The surface this binder covers is a mostly helical patch on a YCII-related domain-containing protein from Bacillota, where tyrosines and aliphatic side chains lie among lysines and acidic residues. The binder is an antibody Fv. All structures and binding effects here are computed predictions, and none is an experimental measurement.

Target sequence: MILYAAILKTIDPKKDAEILDVHKAYLQKYIDEGKIFAKGPFTDHSGGLVIYKVDSYEEAKKLAENDPAVLEKSRTLTLKEWRSNIE

Starting design: VH: EVQLVQSGAEVKKPGSSVKVSCKASGGSFRGSTFSWVRQAPGQGLEWMGGIDLVLDTANYAQKFQGRVTITADESTSTAYMELSSLRSEDTAVYYCARLTLTYGKNGKLVPSWGQGTLVTVSS VL: NFMLTQPHSVSESPGKTVTISCTRSSGSTGRFVAYWYQQRPGSAPTTVIYRNNERPSGVPDRFSGSIDSSSNSASLTISGLKTEDEADYYCQSFDSSLSRWVFGGGTKLTVL

Predicted starting complex, target first:
């Protein structure tokens, strides 16, 4: 299955703390709508990973770029198309 | 507070079209998904379709594919549903519902509902 | 596509507890997330439970929700029933494969 990995690196911890609840609510919306396969923070506190389950890179890019953490520049975004062995 | 105000009741002839508006206040308009849900007299809630303003995409229930168009206008904070080729079976109350981020300590994704718009299709 | 099945009606006396079930059709896969709406006659629906077990501001704590993954079902429980709770109740979920809403058929609650 093709999935899309959004790797979020925290670059402004103060701003990140201010918008964390809005970031989580954004992710929860797309979890509830079936567009997020998995998500979670890295254990080293460097940021987090969001795995999008969507039909195209362009759809994944729209979702990832509109994440409040990315819009408010508390985190940077690297987005990768991932050919997983999950069926 | 998130509020949705819909356009007023309409009486339509078979074969015509109706366009119902849903004006939103509160929350992020672009962060919203709007859904349109109808309820025929004495019946349950029926999902018609919705629009995701982050993705700029609309999805439609198969039953309404080809007859329904869902749009939004950010400049007026208004979502629209247009249903064409009306029949007597389309007589129903039409609701908009909005799933959006609410601001506050614990951001919430609580659907808000419009008051409903009665559309009557009769000769 | 999946279906959500609710009982057509339930009844119970004031002060008692009622549970309304919502069963997702067999063969469905993915996370089951349930929302619950109350609709009084002549009124728009209102949200009483979101995301399985969360209450919106203003909803009394006698309303509660749960998910049972092993039976692929959701439940709305209303304790301390009041006559004002007499309404239709709908469960709703998202179809994870198609990003769309799915409603149960609704349950008429009578408080006698």
């Amino acid at each position: 299955m093709i999935l899309y990995a959004a790797i979020l690196k925290t670059i402004d911890p103060k701003k990140d703390a201010e918008i964390l609840d809005v970031h989580k609510a954004y992710l929860q919306k797309y979890i509830d709508e079936g567009k997020i396969f998995a998500k979670g923070p890295f254990t080293d506190h460097s940021g987090g990973l969001v795995i999008y389950k969507v039909d195209s890179y362009e759809e994944a890019k729209k979702l990832a770029e509109n994440d409040p953490a990315v819009l408010e520049k508390s985190r940077t975004l690297t987005l990768k198309e991932w050919r997983s062995n999950i069926e | 507070e998130v509020q949705l105000v819909q356009s007023g009741a309409e009486v339509k002839k078979p074969g015509s079209s109706v366009k119902v508006s849903c004006k939103a206040s509160g929350g992020s308009f672009r962060g919203s998904t709007f859904s349109w849900v109808r309820q025929a007299p004495g019946q349950g809630l029926e999902w018609m379709g919705g629009i995701d303003l982050v993705l700029d995409t609309a999805n439609y229930a198969q039953k309404f594919q080809g007859r329904v168009t869902i749009t939004a206008d950010e400049s007026t904070s208004t979502a629209y549903m247009e249903l064409s080729s009306l029949r007597s079976e389309d007589t129903a109350v039409y609701y908009c519902a909005r799933l959006t981020l609410t601001y506050g300590k614990n951001g919430k994704l609580v659907p808000s509902w419009g008051q409903g718009t009665l559309v009557t299709v009769s000769s | 596509n999946f279906m959500l099945t609710q009982p057509h009606s339930v009844s119970e006396s004031p002060g008692k507890t009622v549970t309304i079930s919502c069963t997702r059709s067999s063969g469905s896969t993915g996370r089951f997330v349930a929302y619950w709406y109350q609709q009084r006659p002549g009124s728009a629906p209102t949200t009483v439970i979101y995301r399985n077990n969360e209450r919106p501001s203003g909803v009394p704590d006698r309303f509660s929700g749960s998910i049972d993954s092993s039976s692929n079902s959701a439940s709305l429980t209303i304790s301390g029933l009041k006559t004002e709770d007499e309404a239709d109740y709908y469960c709703q979920s998202f179809d994870s494969s198609l990003s769309r809403w799915v409603f149960g058929g609704g349950t008429k609650l009578t408080v006698l």

Binder residues are marked HC (heavy chain) or LC (light chain), and unmarked residues belong to the target. Numbering runs sequentially along each chain. Each trial edits the current lead, initially the starting design, and is judged against it.

Problem: In CDR-H2, HC Asp52 lies against Tyr30 and hydrogen-bonds to it, near the like-charged Glu33. In CDR-L3, LC Ser96 grazes Glu33 and Gly34. Is HC D52V + LC S96K worth synthesizing for tighter binding?

Solution: No, it is predicted to bind far worse, and both edits are dropped. No reliable pose emerges. Valine cannot keep the Tyr30 hydrogen bond, a plausible cause, though neither edit is tested alone.

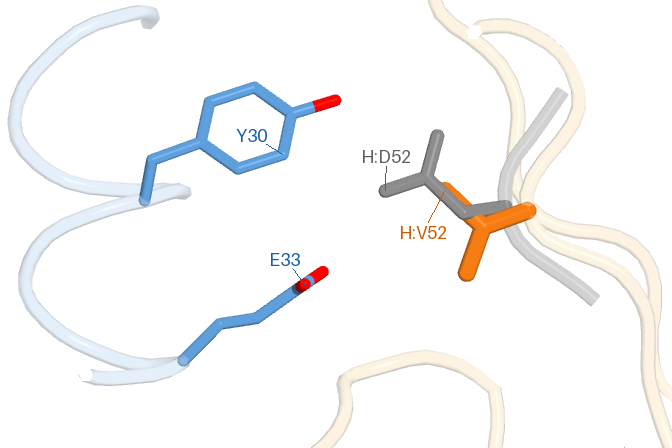
HC D52V is shown with the old side chain gray, the new one orange, and target Tyr30 and Glu33 blue. The close-ups each come from a single predicted structure, whose polar contacts are dashed; some don't hold up in repeat predictions, and the text doesn't count them.

Problem: HC Leu55 in CDR-H2 rests against Lys35, Glu59, Lys62 and Leu63, and its backbone hydrogen-bonds to Lys62. Does HC L55F improve or worsen predicted binding?

Solution: It worsens it, so leucine stays. Phenylalanine loses the Lys35 contact and the backbone bond, while CDR-L3 trades some contacts for others. The rigid ring probably fits poorly enough to shift the binder.

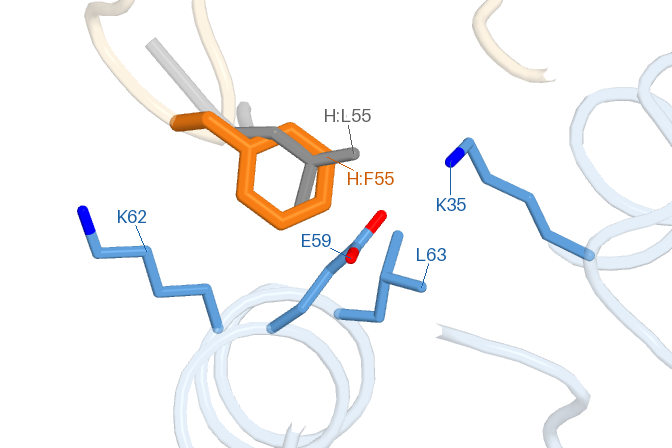
HC L55F is shown with Lys35, Glu59, Lys62 and Leu63.

Problem: Next door, HC Val54 nestles against Tyr30, Leu63 and Asn66. What is the binding outcome of HC V54L?

Solution: A large predicted reduction, so valine stays. The binder cannot be placed with confidence. Both residues are hydrophobic, which suggests that leucine's extra length or different branching is the difficulty.

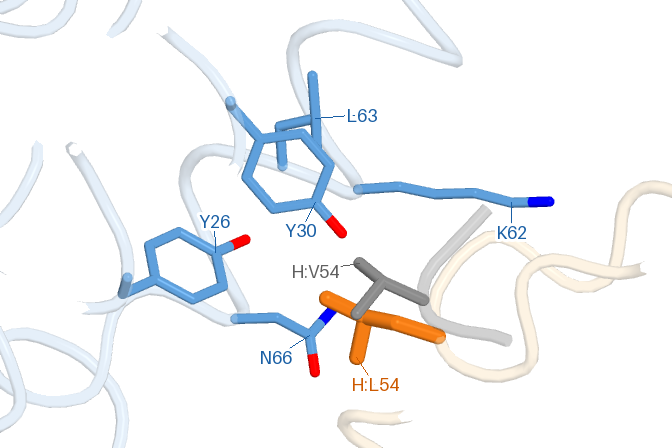
HC V54L is shown with Tyr26, Tyr30, Lys62, Leu63 and Asn66.

Problem: HC Gly104 in CDR-H3 only brushes Asp21. True or false: HC G104K weakens predicted binding.

Solution: False; it barely shifts, and the edit is not kept. Lysine could in principle pair with Asp21, but it finds no lasting partner, perhaps because it faces solvent.

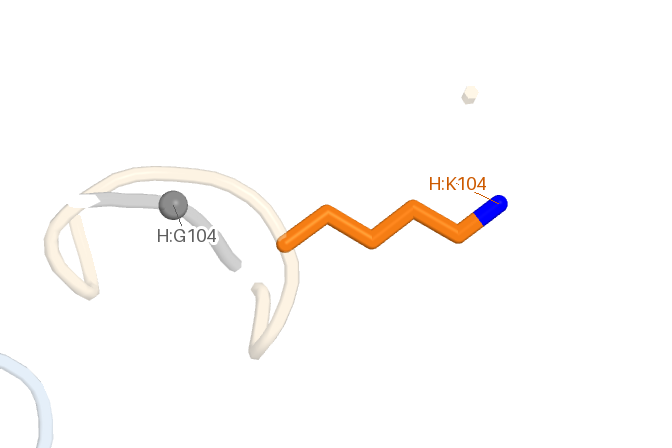
HC G104K is shown with no target residue near enough to draw.

Problem: HC G104K + LC S96D replaces that same glycine and the serine skimming Glu33 and Gly34. The claim is that modelled binding beats the current lead's. Agree or disagree?

Solution: Disagree; it is about equal, and neither edit is kept. Neither new side chain engages the target steadily. LC Arg51 gains a hydrogen bond to Gln28, without evident benefit.

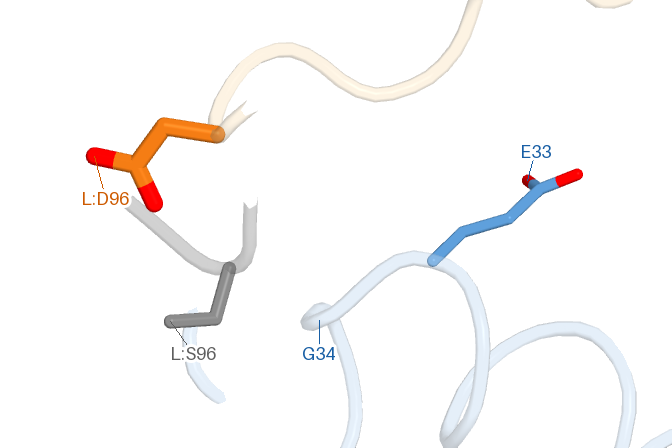
LC S96D is shown with Glu33 and Gly34.

Problem: HC Asn106 in CDR-H3 scarcely reaches Asp21, while LC Arg51 in CDR-L2 lies against Gln28 and Asp32. Is HC N106Q + LC R51Y worth making?

Solution: Probably not; predicted binding looks unchanged, and the current lead stands. HC Gln106 touches and hydrogen-bonds to Lys24, but LC Tyr51 only grazes arginine's former partners. HC Leu55 also loses its backbone bond, and LC Phe94 its contacts with Asp32 and Glu33. Gains and losses may cancel.

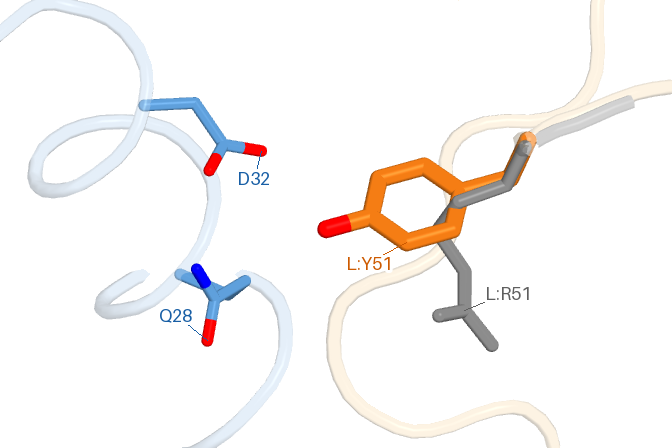
LC R51Y is shown with Gln28 and Asp32, the old binder overlaid on the new pose.

Problem: HC V54L + LC S99D replaces the valine against Tyr30, Leu63 and Asn66, and a CDR-L3 serine hydrogen-bonded to Lys35. Does the pair improve or worsen predicted binding?

Solution: It worsens it and is set aside. HC Leu54 keeps Tyr30 and Asn66 but exchanges Leu63 for Tyr26, and LC Asp99 forms a salt bridge with Lys35. The drop is milder than with HC V54L alone, so the salt bridge may partly offset an awkward leucine.

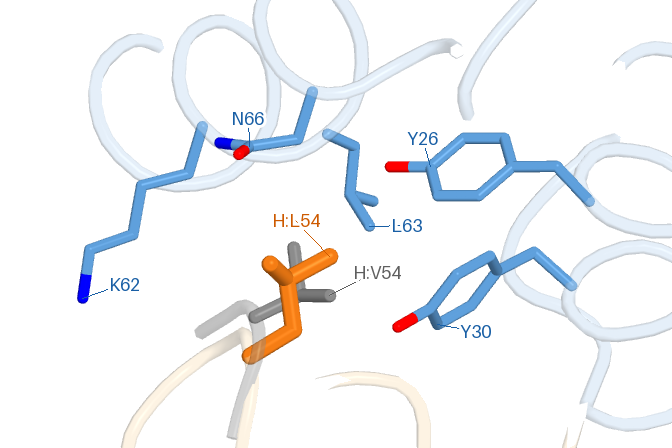
HC V54L is shown in this paired variant with Tyr26, Tyr30, Lys62, Leu63 and Asn66.

Problem: Recall that HC Leu55 contacts Lys35, Glu59, Lys62 and Leu63. What is the binding outcome of HC L55Y?

Solution: A predicted reduction, so leucine stays again. Tyrosine hydrogen-bonds to Glu59 and still meets Leu63, but gives up both lysines. With phenylalanine also ranking lower, this site seems to prefer leucine's shape to an aromatic ring.

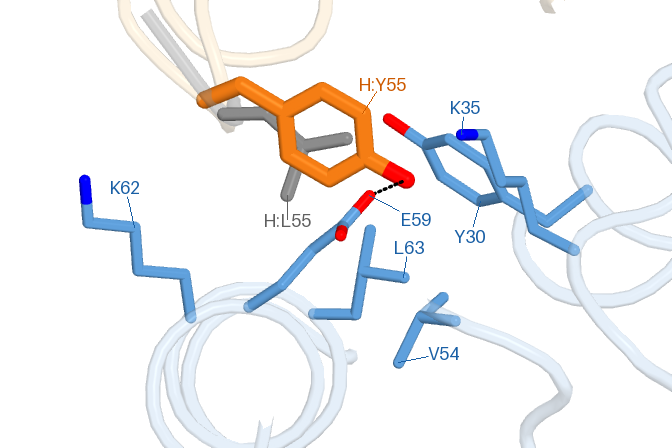
HC L55Y is shown with target residues including Lys35, Glu59, Lys62 and Leu63.

Problem: HC Ser32 in CDR-H1 lightly touches Lys29, and HC Asp52 bonds to Tyr30 near Glu33. True or false: HC S32D + HC D52K weakens predicted binding.

Solution: True, and by a large margin, so both are discarded. There is no dependable pose to inspect. Lysine might seem suited to Glu33, but Lys29 is also nearby and could repel it. Both variants lacking HC Asp52 fare badly, although each carries a second edit.

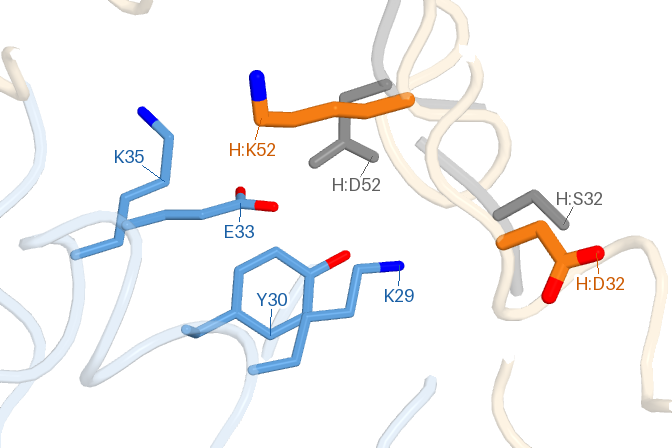
HC S32D + HC D52K is shown with Lys29, Tyr30, Glu33 and Lys35.

Problem: HC Gly107 in CDR-H3 makes glancing contact with Asp21 and Ala25. The claim is that HC G107L is a better predicted binder than the current lead. Agree or disagree?

Solution: Disagree; it is about equal, and glycine stays. Leucine settles against Asp21, Val22 and Ala25. The contacts do not explain why this added packing brings no gain.

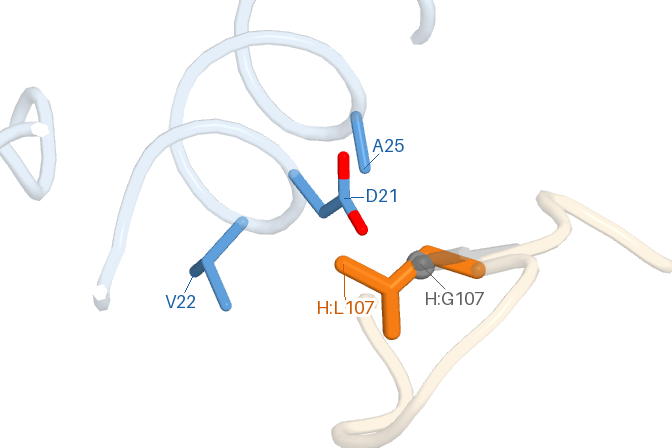
HC G107L is shown with Asp21, Val22 and Ala25.

Problem: HC Leu109 in CDR-H3 leans on Ala25 and Lys29. Is HC L109T worth synthesizing for tighter binding?

Solution: Probably not; computed binding looks unchanged, and the edit is left behind. The shorter threonine keeps Lys29 and loses Ala25. New contacts, from HC Leu99 to Glu33 and from LC Arg31 to the Ile31 backbone, may compensate.

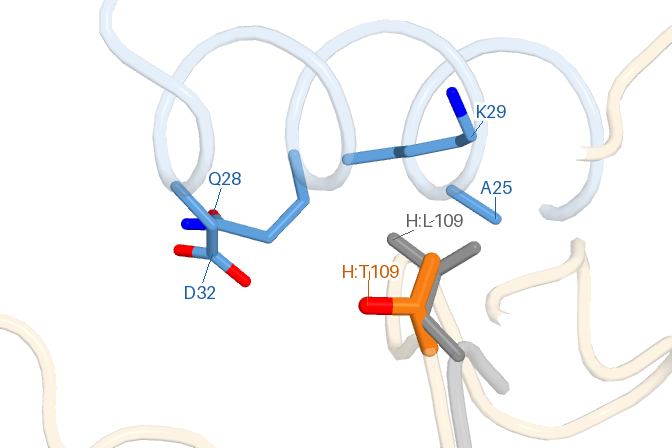
HC L109T is shown with Ala25, Gln28, Lys29 and Asp32.

Problem: HC Thr33 in CDR-H1 hydrogen-bonds to Lys29, while HC Lys105 in CDR-H3 hardly meets Asp21. Does HC T33M + HC K105R improve or worsen predicted binding?

Solution: It worsens it greatly, and neither edit is kept. The pose becomes uncertain. Methionine adds bulk and removes the hydroxyl available to Lys29, making it a likelier cause than the conservative arginine swap, though the two are not separated.

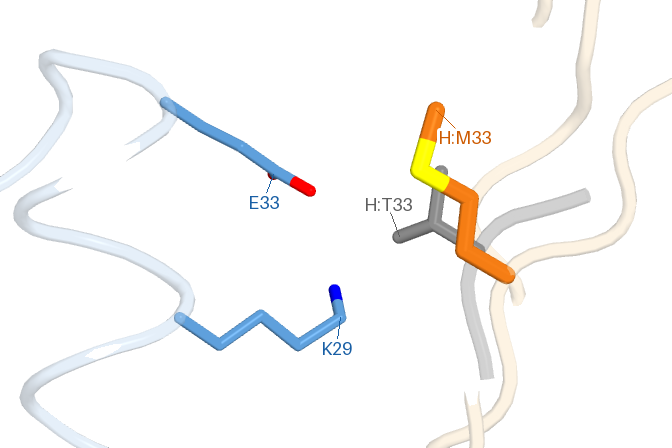
HC T33M is shown with Lys29 and Glu33.

Problem: Return to HC Leu109, against Ala25 and Lys29. What is the binding outcome of HC L109Q?

Solution: No meaningful shift is predicted, so leucine remains. Glutamine hydrogen-bonds to the Ala25 backbone and lies along Gln28. Since threonine is also neutral, this position appears tolerant.

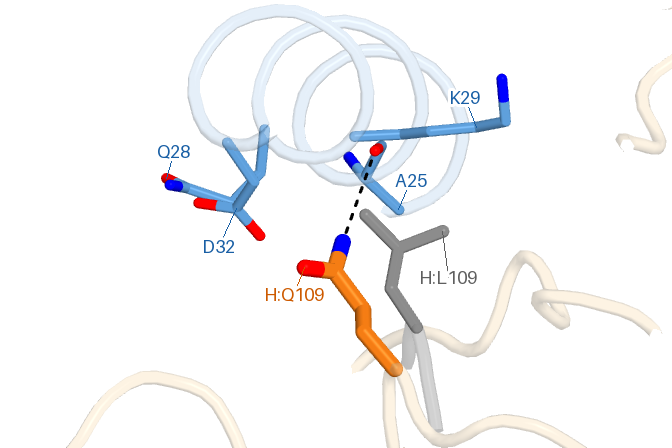
HC L109Q is shown with Ala25, Gln28, Lys29 and Asp32.

Problem: In CDR-H1, HC Ser28 has no stable target contact, and HC Gly31 just brushes Lys29. True or false: HC S28T + HC G31L weakens predicted binding.

Solution: False; predicted binding becomes far stronger, and this variant becomes the current lead. The HC Leu31 backbone hydrogen-bonds to Lys29, and neighboring HC Arg30 gains a hydrogen bond to Asn66, while HC Thr28 still has no steady partner. Replacing a flexible glycine may settle the loop, but the credit belongs to the pair.

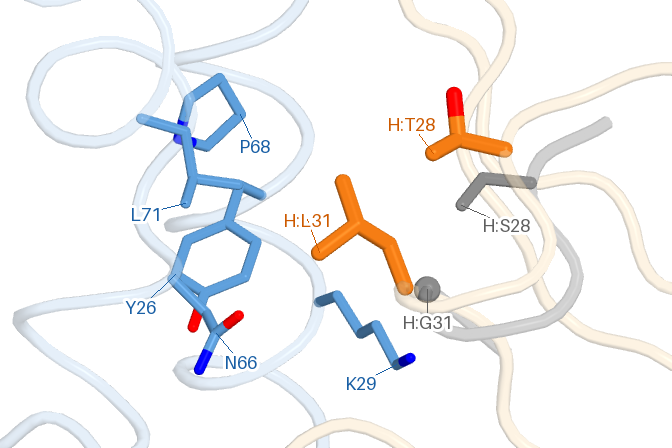
HC S28T + HC G31L is shown with Tyr26, Lys29, Asn66, Pro68 and Leu71.

Problem: HC Leu101 in CDR-H3 sits against Ala25 and Tyr26. The claim is that HC L101M outdoes the current lead in modelled binding. Agree or disagree?

Solution: Agree; it is predicted to bind better and is carried forward. Methionine keeps both contacts and adds Val22 and Lys29, probably because its flexible, unbranched chain can follow the helix. HC Leu31 now meets Tyr26, and HC Tyr103 hydrogen-bonds to Glu72.

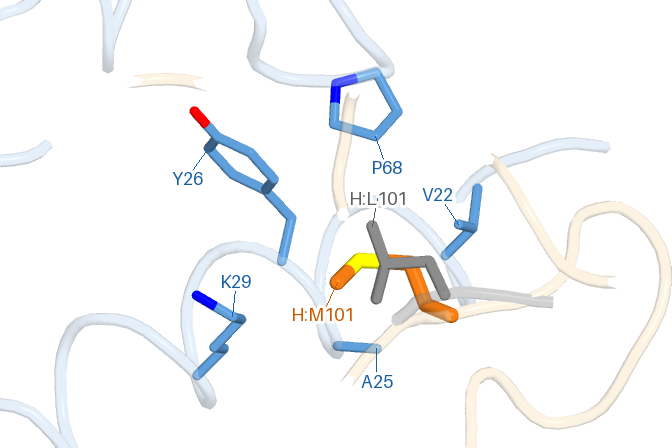
HC L101M is shown with Val22, Ala25, Tyr26, Lys29 and Pro68.

Problem: HC Asp56 in CDR-H2 grazes Lys62, and LC Trp101 in CDR-L3 makes no consistent target contact. Is HC D56G + LC W101Y worth making?

Solution: Yes, likely so; predicted binding improves, and both edits are kept. HC Gly56 has no lasting contact, and LC Tyr101 only skims Glu33. HC Leu31 gains Asn66, but other contacts vanish, including the bond to Glu72. These changes do not readily explain the gain or show which edit provides it.

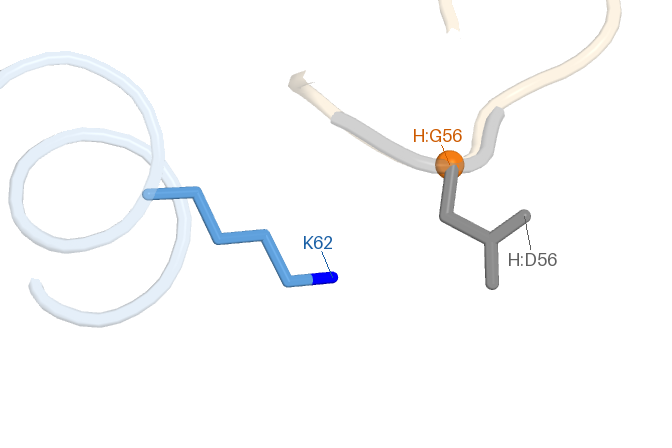
HC D56G is shown with Lys62.

The best design overall carries HC S28T + HC G31L + HC D56G + HC L101M + LC W101Y. It is predicted to bind far better than the start, with a confidently modelled interface.

Final design: VH: EVQLVQSGAEVKKPGSSVKVSCKASGGTFRLSTFSWVRQAPGQGLEWMGGIDLVLGTANYAQKFQGRVTITADESTSTAYMELSSLRSEDTAVYYCARLTMTYGKNGKLVPSWGQGTLVTVSS VL: NFMLTQPHSVSESPGKTVTISCTRSSGSTGRFVAYWYQQRPGSAPTTVIYRNNERPSGVPDRFSGSIDSSSNSASLTISGLKTEDEADYYCQSFDSSLSRYVFGGGTKLTVL

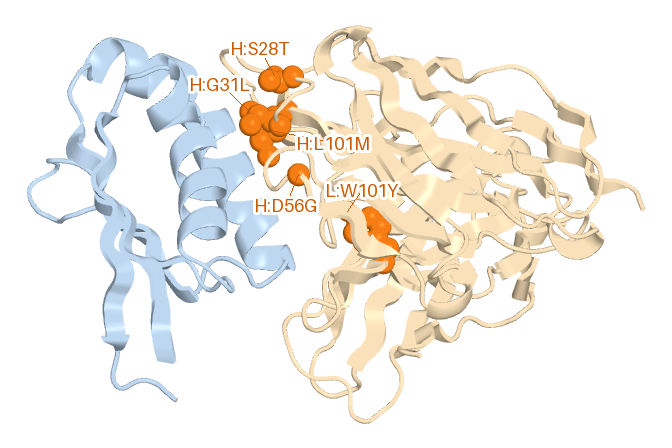
The whole final complex is shown with the target pale blue, the binder pale orange, and side chains that differ from the start as orange spheres.

What, then, does this target want? The predictions favor well-fitted nonpolar side chains on its helices: methionine at HC 101 along Val22, Ala25, Tyr26 and Lys29, valine at HC 54 and leucine at HC 55 over Leu63, and leucine at HC 31 against Tyr26 and Asn66. The edits at HC 28 and HC 31 are supported only as a pair, as are those at HC 56 and LC 101.

They also favor small polar partners for Lys29. In the final model, HC Thr33 hydrogen-bonds to it, and HC Asp52 forms a salt bridge with it while bonding to Tyr30. Around this center, HC Arg30 bonds to Asn66, LC Arg51 pairs with Asp32, LC Phe94 rests on Glu33, and HC Tyr103 covers Ile19, Val22, Pro68 and Glu72.

The predictions argue against leucine at HC 54, aromatic rings at HC 55 and, on the evidence of paired edits, replacing HC Thr33 or HC Asp52. The substitutions tried at HC 104, 106, 107 and 109 offer no expected advantage, even where they make new contacts.